Target, a CRM domain-containing protein from the FCB group: MPDRLTASQRAHLRSLAHDQDPLIHVGKEGLTEAVEQAIAEAFNTRELVTIRVLDNAPRDVRDLAEAVAGALDDVRVVETRGGTALLYRPHPDDPEITLPEAATN

Starting minibinder, 72 residues: NREIDRAIALVEEQQKIYQATIRLLRARIKALKASGSPEDEKRAKELKAIKKGYERADDALFQILFALRRQQ

Predicted structure:
Amino acid sequence: MPDRLTASQRAHLRSLAHDQDPLIHVGKEGLTEAVEQAIAEAFNTRELVTIRVLDNAPRDVRDLAEAVAGALDDVRVVETRGGTALLYRPHPDDPEITLPEAATN
Amino acid sequence: NREIDRAIALVEEQQKIYQATIRLLRARIKALKASGSPEDEKRAKELKAIKKGYERADDALFQILFALRRQQ
Repeated sequence: MPDRLTASQRAHLRSLAHDQDPLIHVGKEGLTEAVEQAIAEAFNTRELVTIRVLDNAPRDVRDLAEAVAGALDDVRVVETRGGTALLYRPHPDDPEITLPEAATN
Repeated sequence: NREIDRAIALVEEQQKIYQATIRLLRARIKALKASGSPEDEKRAKELKAIKKGYERADDALFQILFALRRQQ
């Protein structure tokens, strides 16, 4: 099922992650199975993961972030900014982050 | 090599401890907030600060593991 975040939900998630350093750097190898696994493992203990896509990567940050969201269960792209992407996955059994209700506008 | 494998195993063991601690803190914070008392809310804030410290340490362990596994 495609996951869609509203603007207010994205703003909330950005605020929670505002001082988070990138946890995973993606270089010239791009989105390998090892990178996918590392991101999946990062989500074991956190719901927000920032990745850094290096200049030598074969895909731009938006394309790579969307590919990650497509490859992993229930991962959503919150935003891309420069060479970084913020990814969100709620804990499957006990979500920690409470998202604001979907806006009507 | 065997030095890298041993380093990975040591970091993974420490990571399991931190992750278990984070899960316990999360559950305790949730229970304290459900209580509704001002003293329990104050305690929840204290535990949240402690949990943040463990989360930062877990981030560092993750980055070390990622770097070590790439050397193989």

The site spans a target helix (A34 to T45), a strand (I24 to V26) and loop residues including L23, E29, R46, H91, D94 and E96. Both binder helices face it. Below, residues belong to the binder unless assigned to the target. All structures are modeled, so every effect on binding is a prediction, not a measurement.

The first mutant, Q15→M + F66→L, gives a large predicted gain. On helix 2, F66 rests against target I24 and A38, which the smaller leucine only grazes, and Q63 gains a hydrogen bond to the target L23 backbone. Position 15 makes no stable contact either way. Less bulk may let the helix settle, though neither replacement is isolated. This becomes the parent, the best design so far.

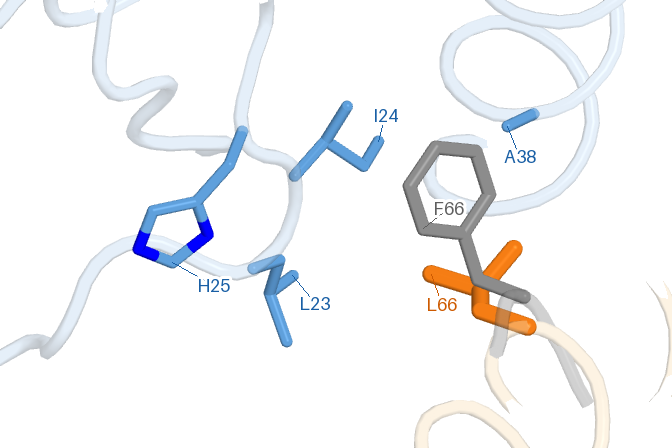
F66→L beside target L23, I24, H25 and A38, with the old side chain gray, the new one orange and target residues blue. Here and below, any dashes link polar atoms that lie close in one sampled model; only those that persist from model to model count as bonds in the text.

Q19→V + Q63→L is expected to reduce affinity sharply. The new side chains meet target T45 and L23, respectively, but the Q63 backbone bond disappears, as does the salt bridge from D58 to target R46. Here, added packing apparently fails to repay the polar losses.

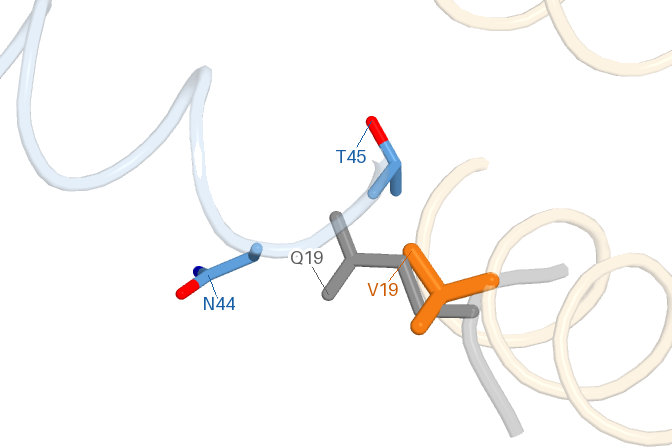
Q19→V near target N44 and T45.

Q19→V + E55→Q + L65→A brings a large predicted loss. In the parent, Q19 brushes target N44 and T45, E55 lies near the like-charged target E96, and L65 has no regular partner. The mutant cannot be placed reliably, and these sparse contacts do not explain why.

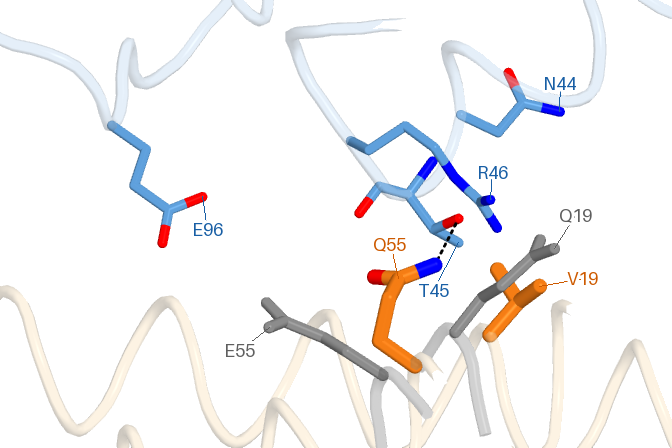
Q19→V + E55→Q with target N44, T45, R46 and E96.

For K51→R + E55→K + D58→L + D59→K, the predicted loss is also large, with no dependable binding mode. Both aspartates that pair with target R46 are removed, and the new lysines may repel that arginine.

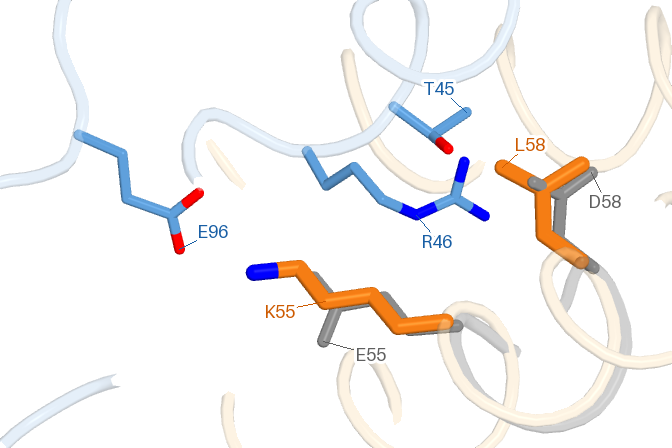
E55→K + D58→L overlaid on the parent's pose, near target T45, R46 and E96.

I22→V + Q63→L is expected to reduce affinity. Position 22 loses its light touch on target T45. Leucine 63 lies against target L23, but its side chain cannot hydrogen-bond to the backbone as glutamine does, a possible cost in this parent.

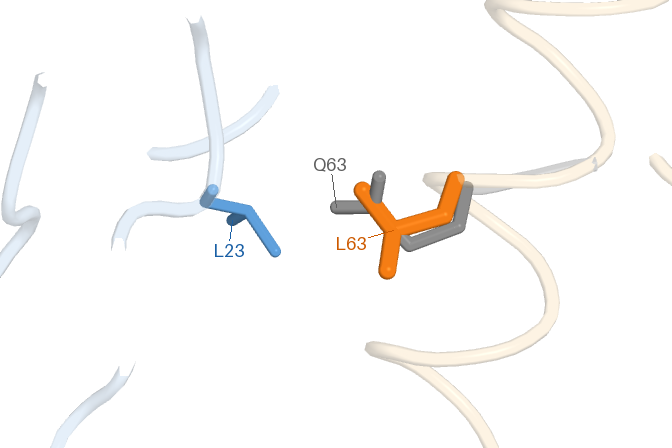
Q63→L beside target L23.

A large predicted loss follows F62→Y + Q63→L + L66→F, leaving the pose uncertain. The parent's F62 sits on target I24, A38 and A42, a nonpolar patch that may tolerate a hydroxyl poorly. The mutant also restores bulk at 66 and removes the Q63 amide, so the cause is unresolved.

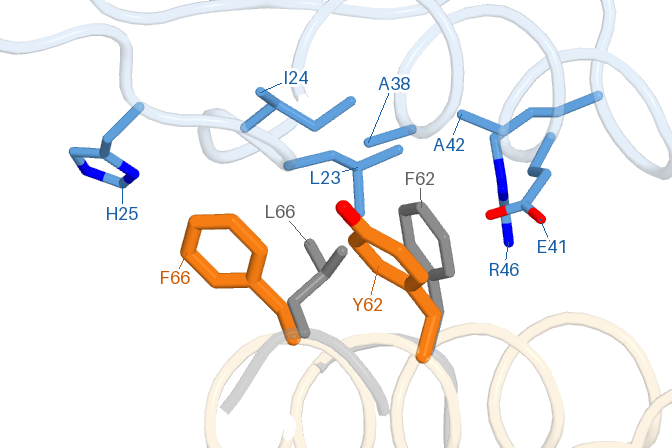
F62→Y + L66→F overlaid on the parent's pose, with target residues including I24, A38 and A42.

D58→V alone yields a predicted gain and is carried forward. Valine keeps the packing against target T45 while giving up a hydrogen bond to it and the salt bridge to target R46. Elsewhere, D59 gains contact with target L23 and R26 loses its bridge to target D94. A small nonpolar group may suit the threonine's methyl and cost less to bury than a carboxylate.

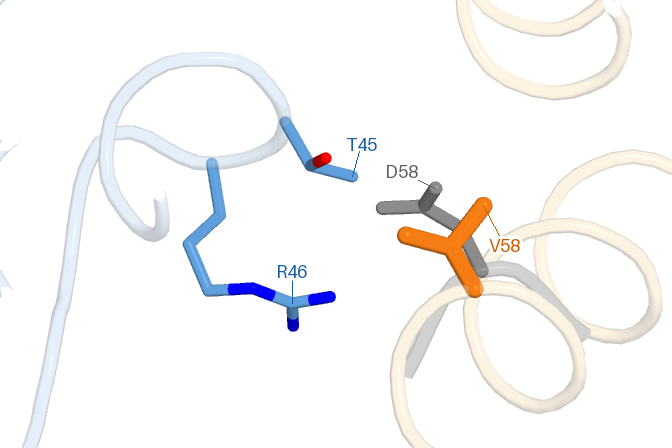
D58→V next to target T45 and R46.

I22→V + E55→Q + F62→V is expected to enhance affinity and becomes the parent. V22 sits more firmly on target T45, and Q55 bonds to that residue's backbone, whereas E55 only skims target R46. Position 62 keeps target A38 but trades target I24 and A42 for E41, which M15 now also reaches. Smaller side chains plausibly bring both helices closer to the target helix, though the credit cannot be divided.

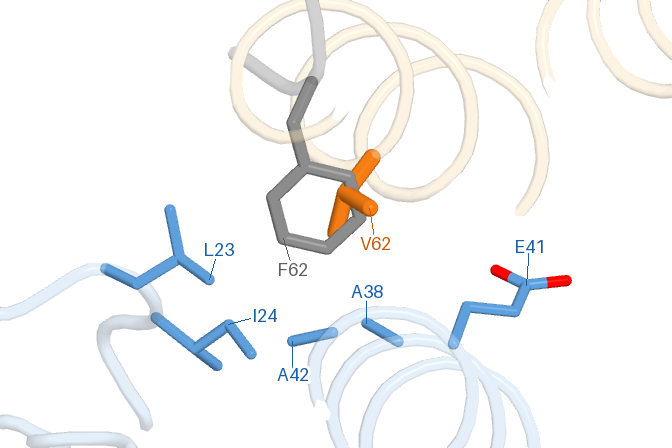
F62→V among target L23, I24, A38, E41 and A42.

M15→Q + D59→T produces a predicted loss. Glutamine makes less contact with target E41 than methionine does. Threonine still touches target L23 but offers target R46 a neutral hydrogen bond in place of a salt bridge. Either change could be responsible.

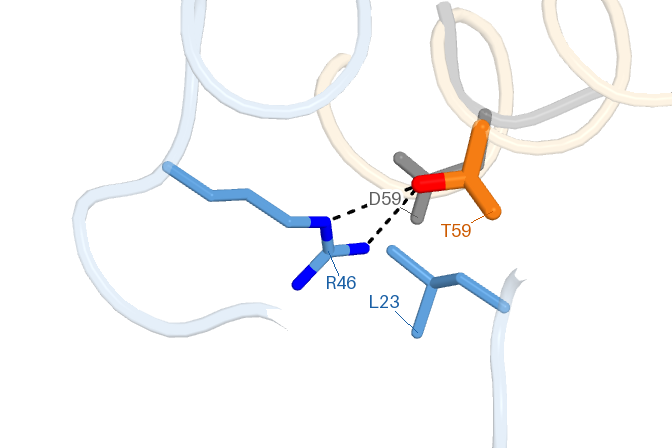
D59→T with target L23 and R46.

R26→H + D59→W is expected to reduce affinity greatly, and no reliable pose emerges. The parent's R26 lies along target H91 and E96 and pairs with target D94, while D59 pairs with target R46. Histidine probably lacks the reach and charge for that loop, and tryptophan replaces an acid with a bulky ring.

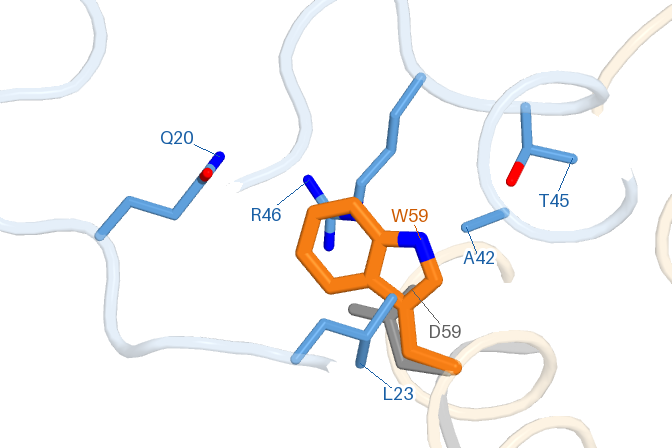
D59→W overlaid on the parent's pose, near target Q20, L23, A42, T45 and R46.

With R26→K + L66→T + R69→V comes a large predicted loss and no trustworthy placement. Lysine keeps the charge at 26 but not arginine's flat, hydrogen-bonding head. Threonine adds polarity where L66 covers target I24, A34, V35 and A38, and valine cannot reproduce the bonds from R69 to target Q37 and E41. Any of these may contribute.

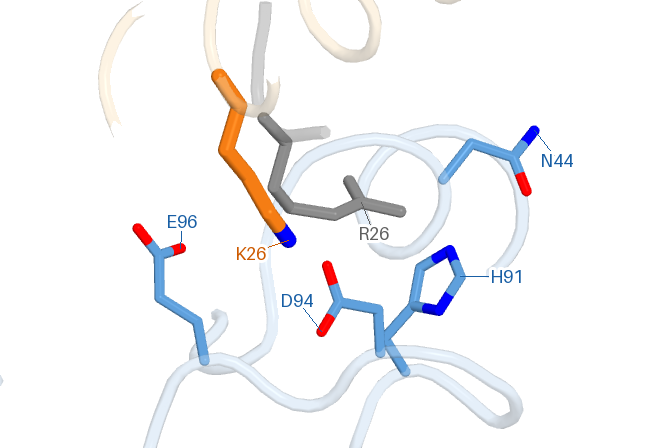
R26→K near target N44, H91, D94 and E96.

V58→L + L66→M + R69→N + R70→Y is expected to reduce affinity substantially. L58 retains target T45, but M66 covers less of the nonpolar patch. N69 touches only target A34, giving up target Q37 and E41, and Y70 loses the arginine's links to target E29 and the target H25 backbone. The two missing salt bridges are a likely part of the cost.

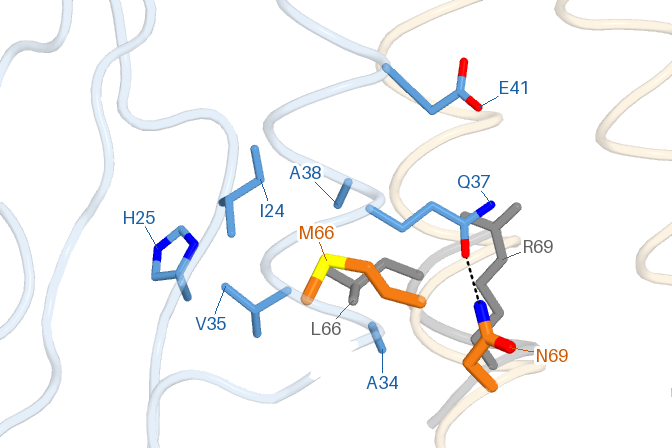
L66→M + R69→N facing target residues including I24, A34, Q37, A38 and E41.

D59→A + R69→Q shows a large predicted loss, with the binding mode unresolved. It neutralizes the partners of target R46 and E41 together, which suggests that charge pairing helps hold helix 2 in place.

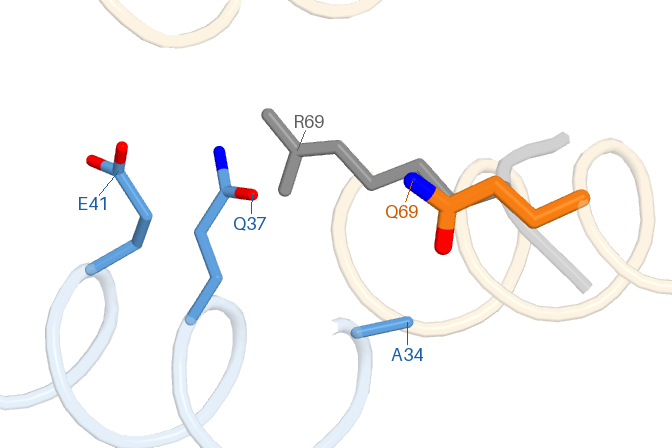
R69→Q beside target A34, Q37 and E41.

Q63→L + R69→K gives a predicted gain and is kept. L63 stays against target L23 without the backbone bond. K69 keeps a hydrogen bond to target Q37 and touches target A34 but releases target E41, which now bonds to Q19. Since Q63→L appears in earlier losses, its effect may depend on its neighbors, including the now smaller residue 62.

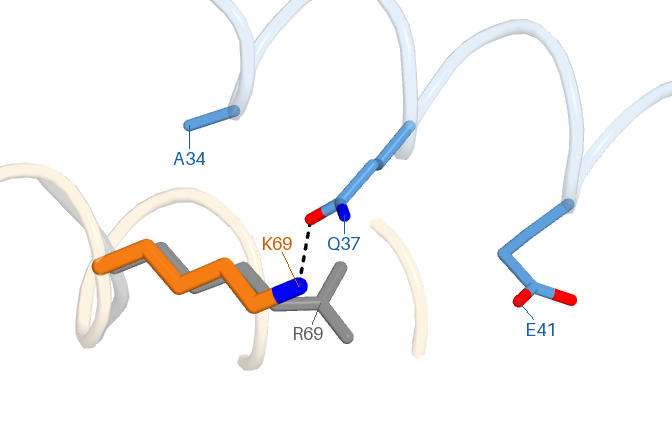
R69→K beside target A34, Q37 and E41.

Q19→V + K52→E + L65→A + K69→R is expected to enhance affinity, making it the new parent. V19 stays against target N44 and T45 without glutamine's bonds to target E41, while the restored R69 pairs with that glutamate. A65 barely reaches it, and position 52 has no stable contact before or after. Arginine may compensate for the lost amide. The earlier losses containing Q19→V again point to context.

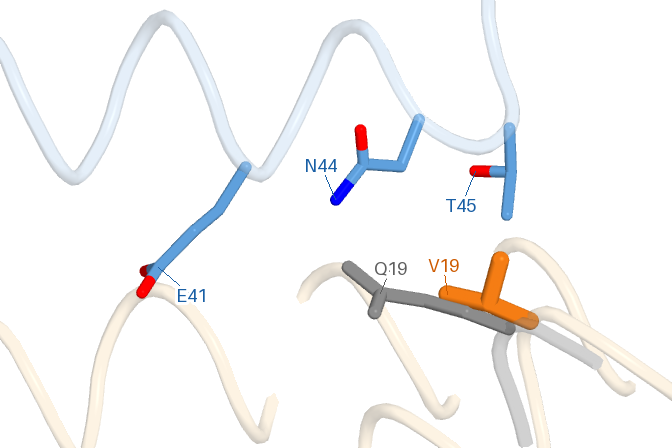
Q19→V with target E41, N44 and T45.

M15→V + V22→K + K30→E leads to a large predicted loss. V15 holds target E41 only loosely, K22 exchanges packing on target T45 for a backbone hydrogen bond, and the charge reversal at 30 removes a salt bridge to target D94. Binder R23 picks up that aspartate, apparently without making up the difference.

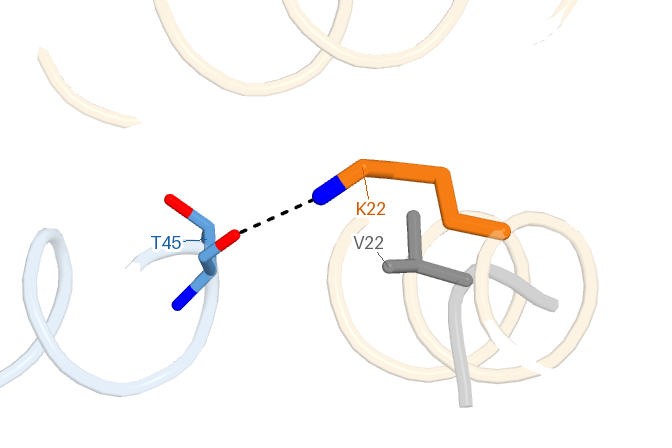
V22→K at target T45.

V19→I leaves predicted affinity about the same, so the parent stays. Both side chains rest on target N44 and T45, and the extra carbon seems to add little.

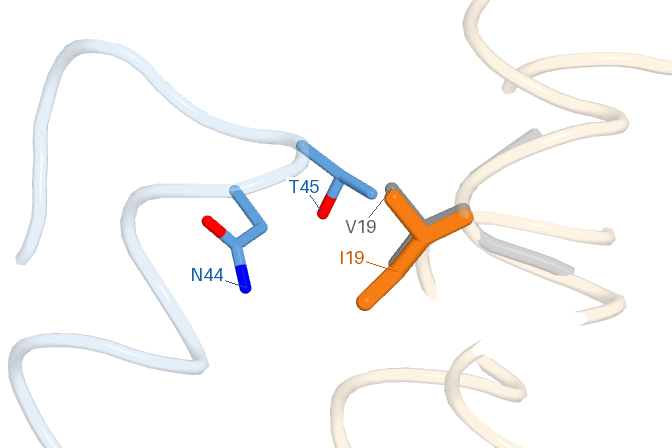
V19→I against target N44 and T45.

V22→T + A65→L + R70→Q is predicted to be roughly neutral and is not kept. Threonine, similar to valine in shape, preserves contact with target T45, and position 65 still just grazes target E41. Q70 gives up target H25 and E29 for a faint touch on target A34 and V35, so the R70 bonds look dispensable, unless the other replacements offset their loss.

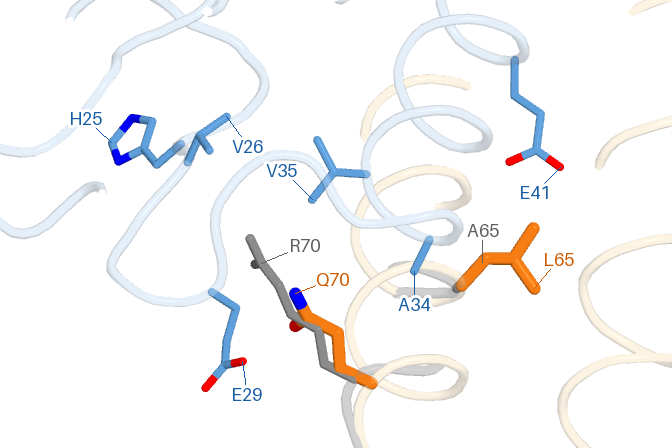
R70→Q + A65→L with target H25, V26, E29, A34, V35 and E41.

The best design overall carries Q15→M + Q19→V + I22→V + K52→E + E55→Q + D58→V + F62→V + Q63→L + L65→A + F66→L, a large predicted gain over the start.

Final sequence: NREIDRAIALVEEQMKIYVATVRLLRARIKALKASGSPEDEKRAKELKAIKEGYQRAVDALVLIALALRRQQ

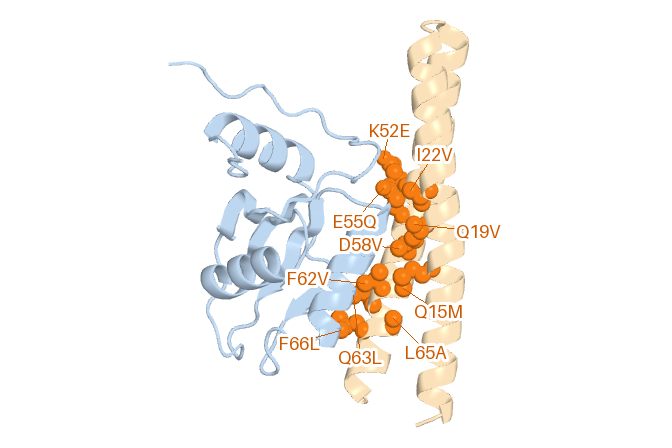
The final complex, with the target pale blue, the binder pale orange and side chains that differ from the start as orange spheres.

For this target, the predictions favor a center of modest aliphatic side chains: valines at 19, 22 and 58 around target T45, V62 and L66 along the target helix near A38, L63 on target L23, and M15 against target E41. Isoleucine at 19 and threonine at 22 appear tolerated. Around this center they favor a neutral amide at 55 for the target T45 backbone and complementary charges: D59 for target R46, R26, K30 and K51 for the target loop bearing D94 and E96, and arginine or lysine at 69 near target Q37 and E41.

Designs with aromatic rings at 62 and 66, lysine at 22, or the original charge removed at 26, 30, 59 or 69 are predicted to fare worse. Most of these preferences come from combined replacements, so each may depend on the surrounding interface.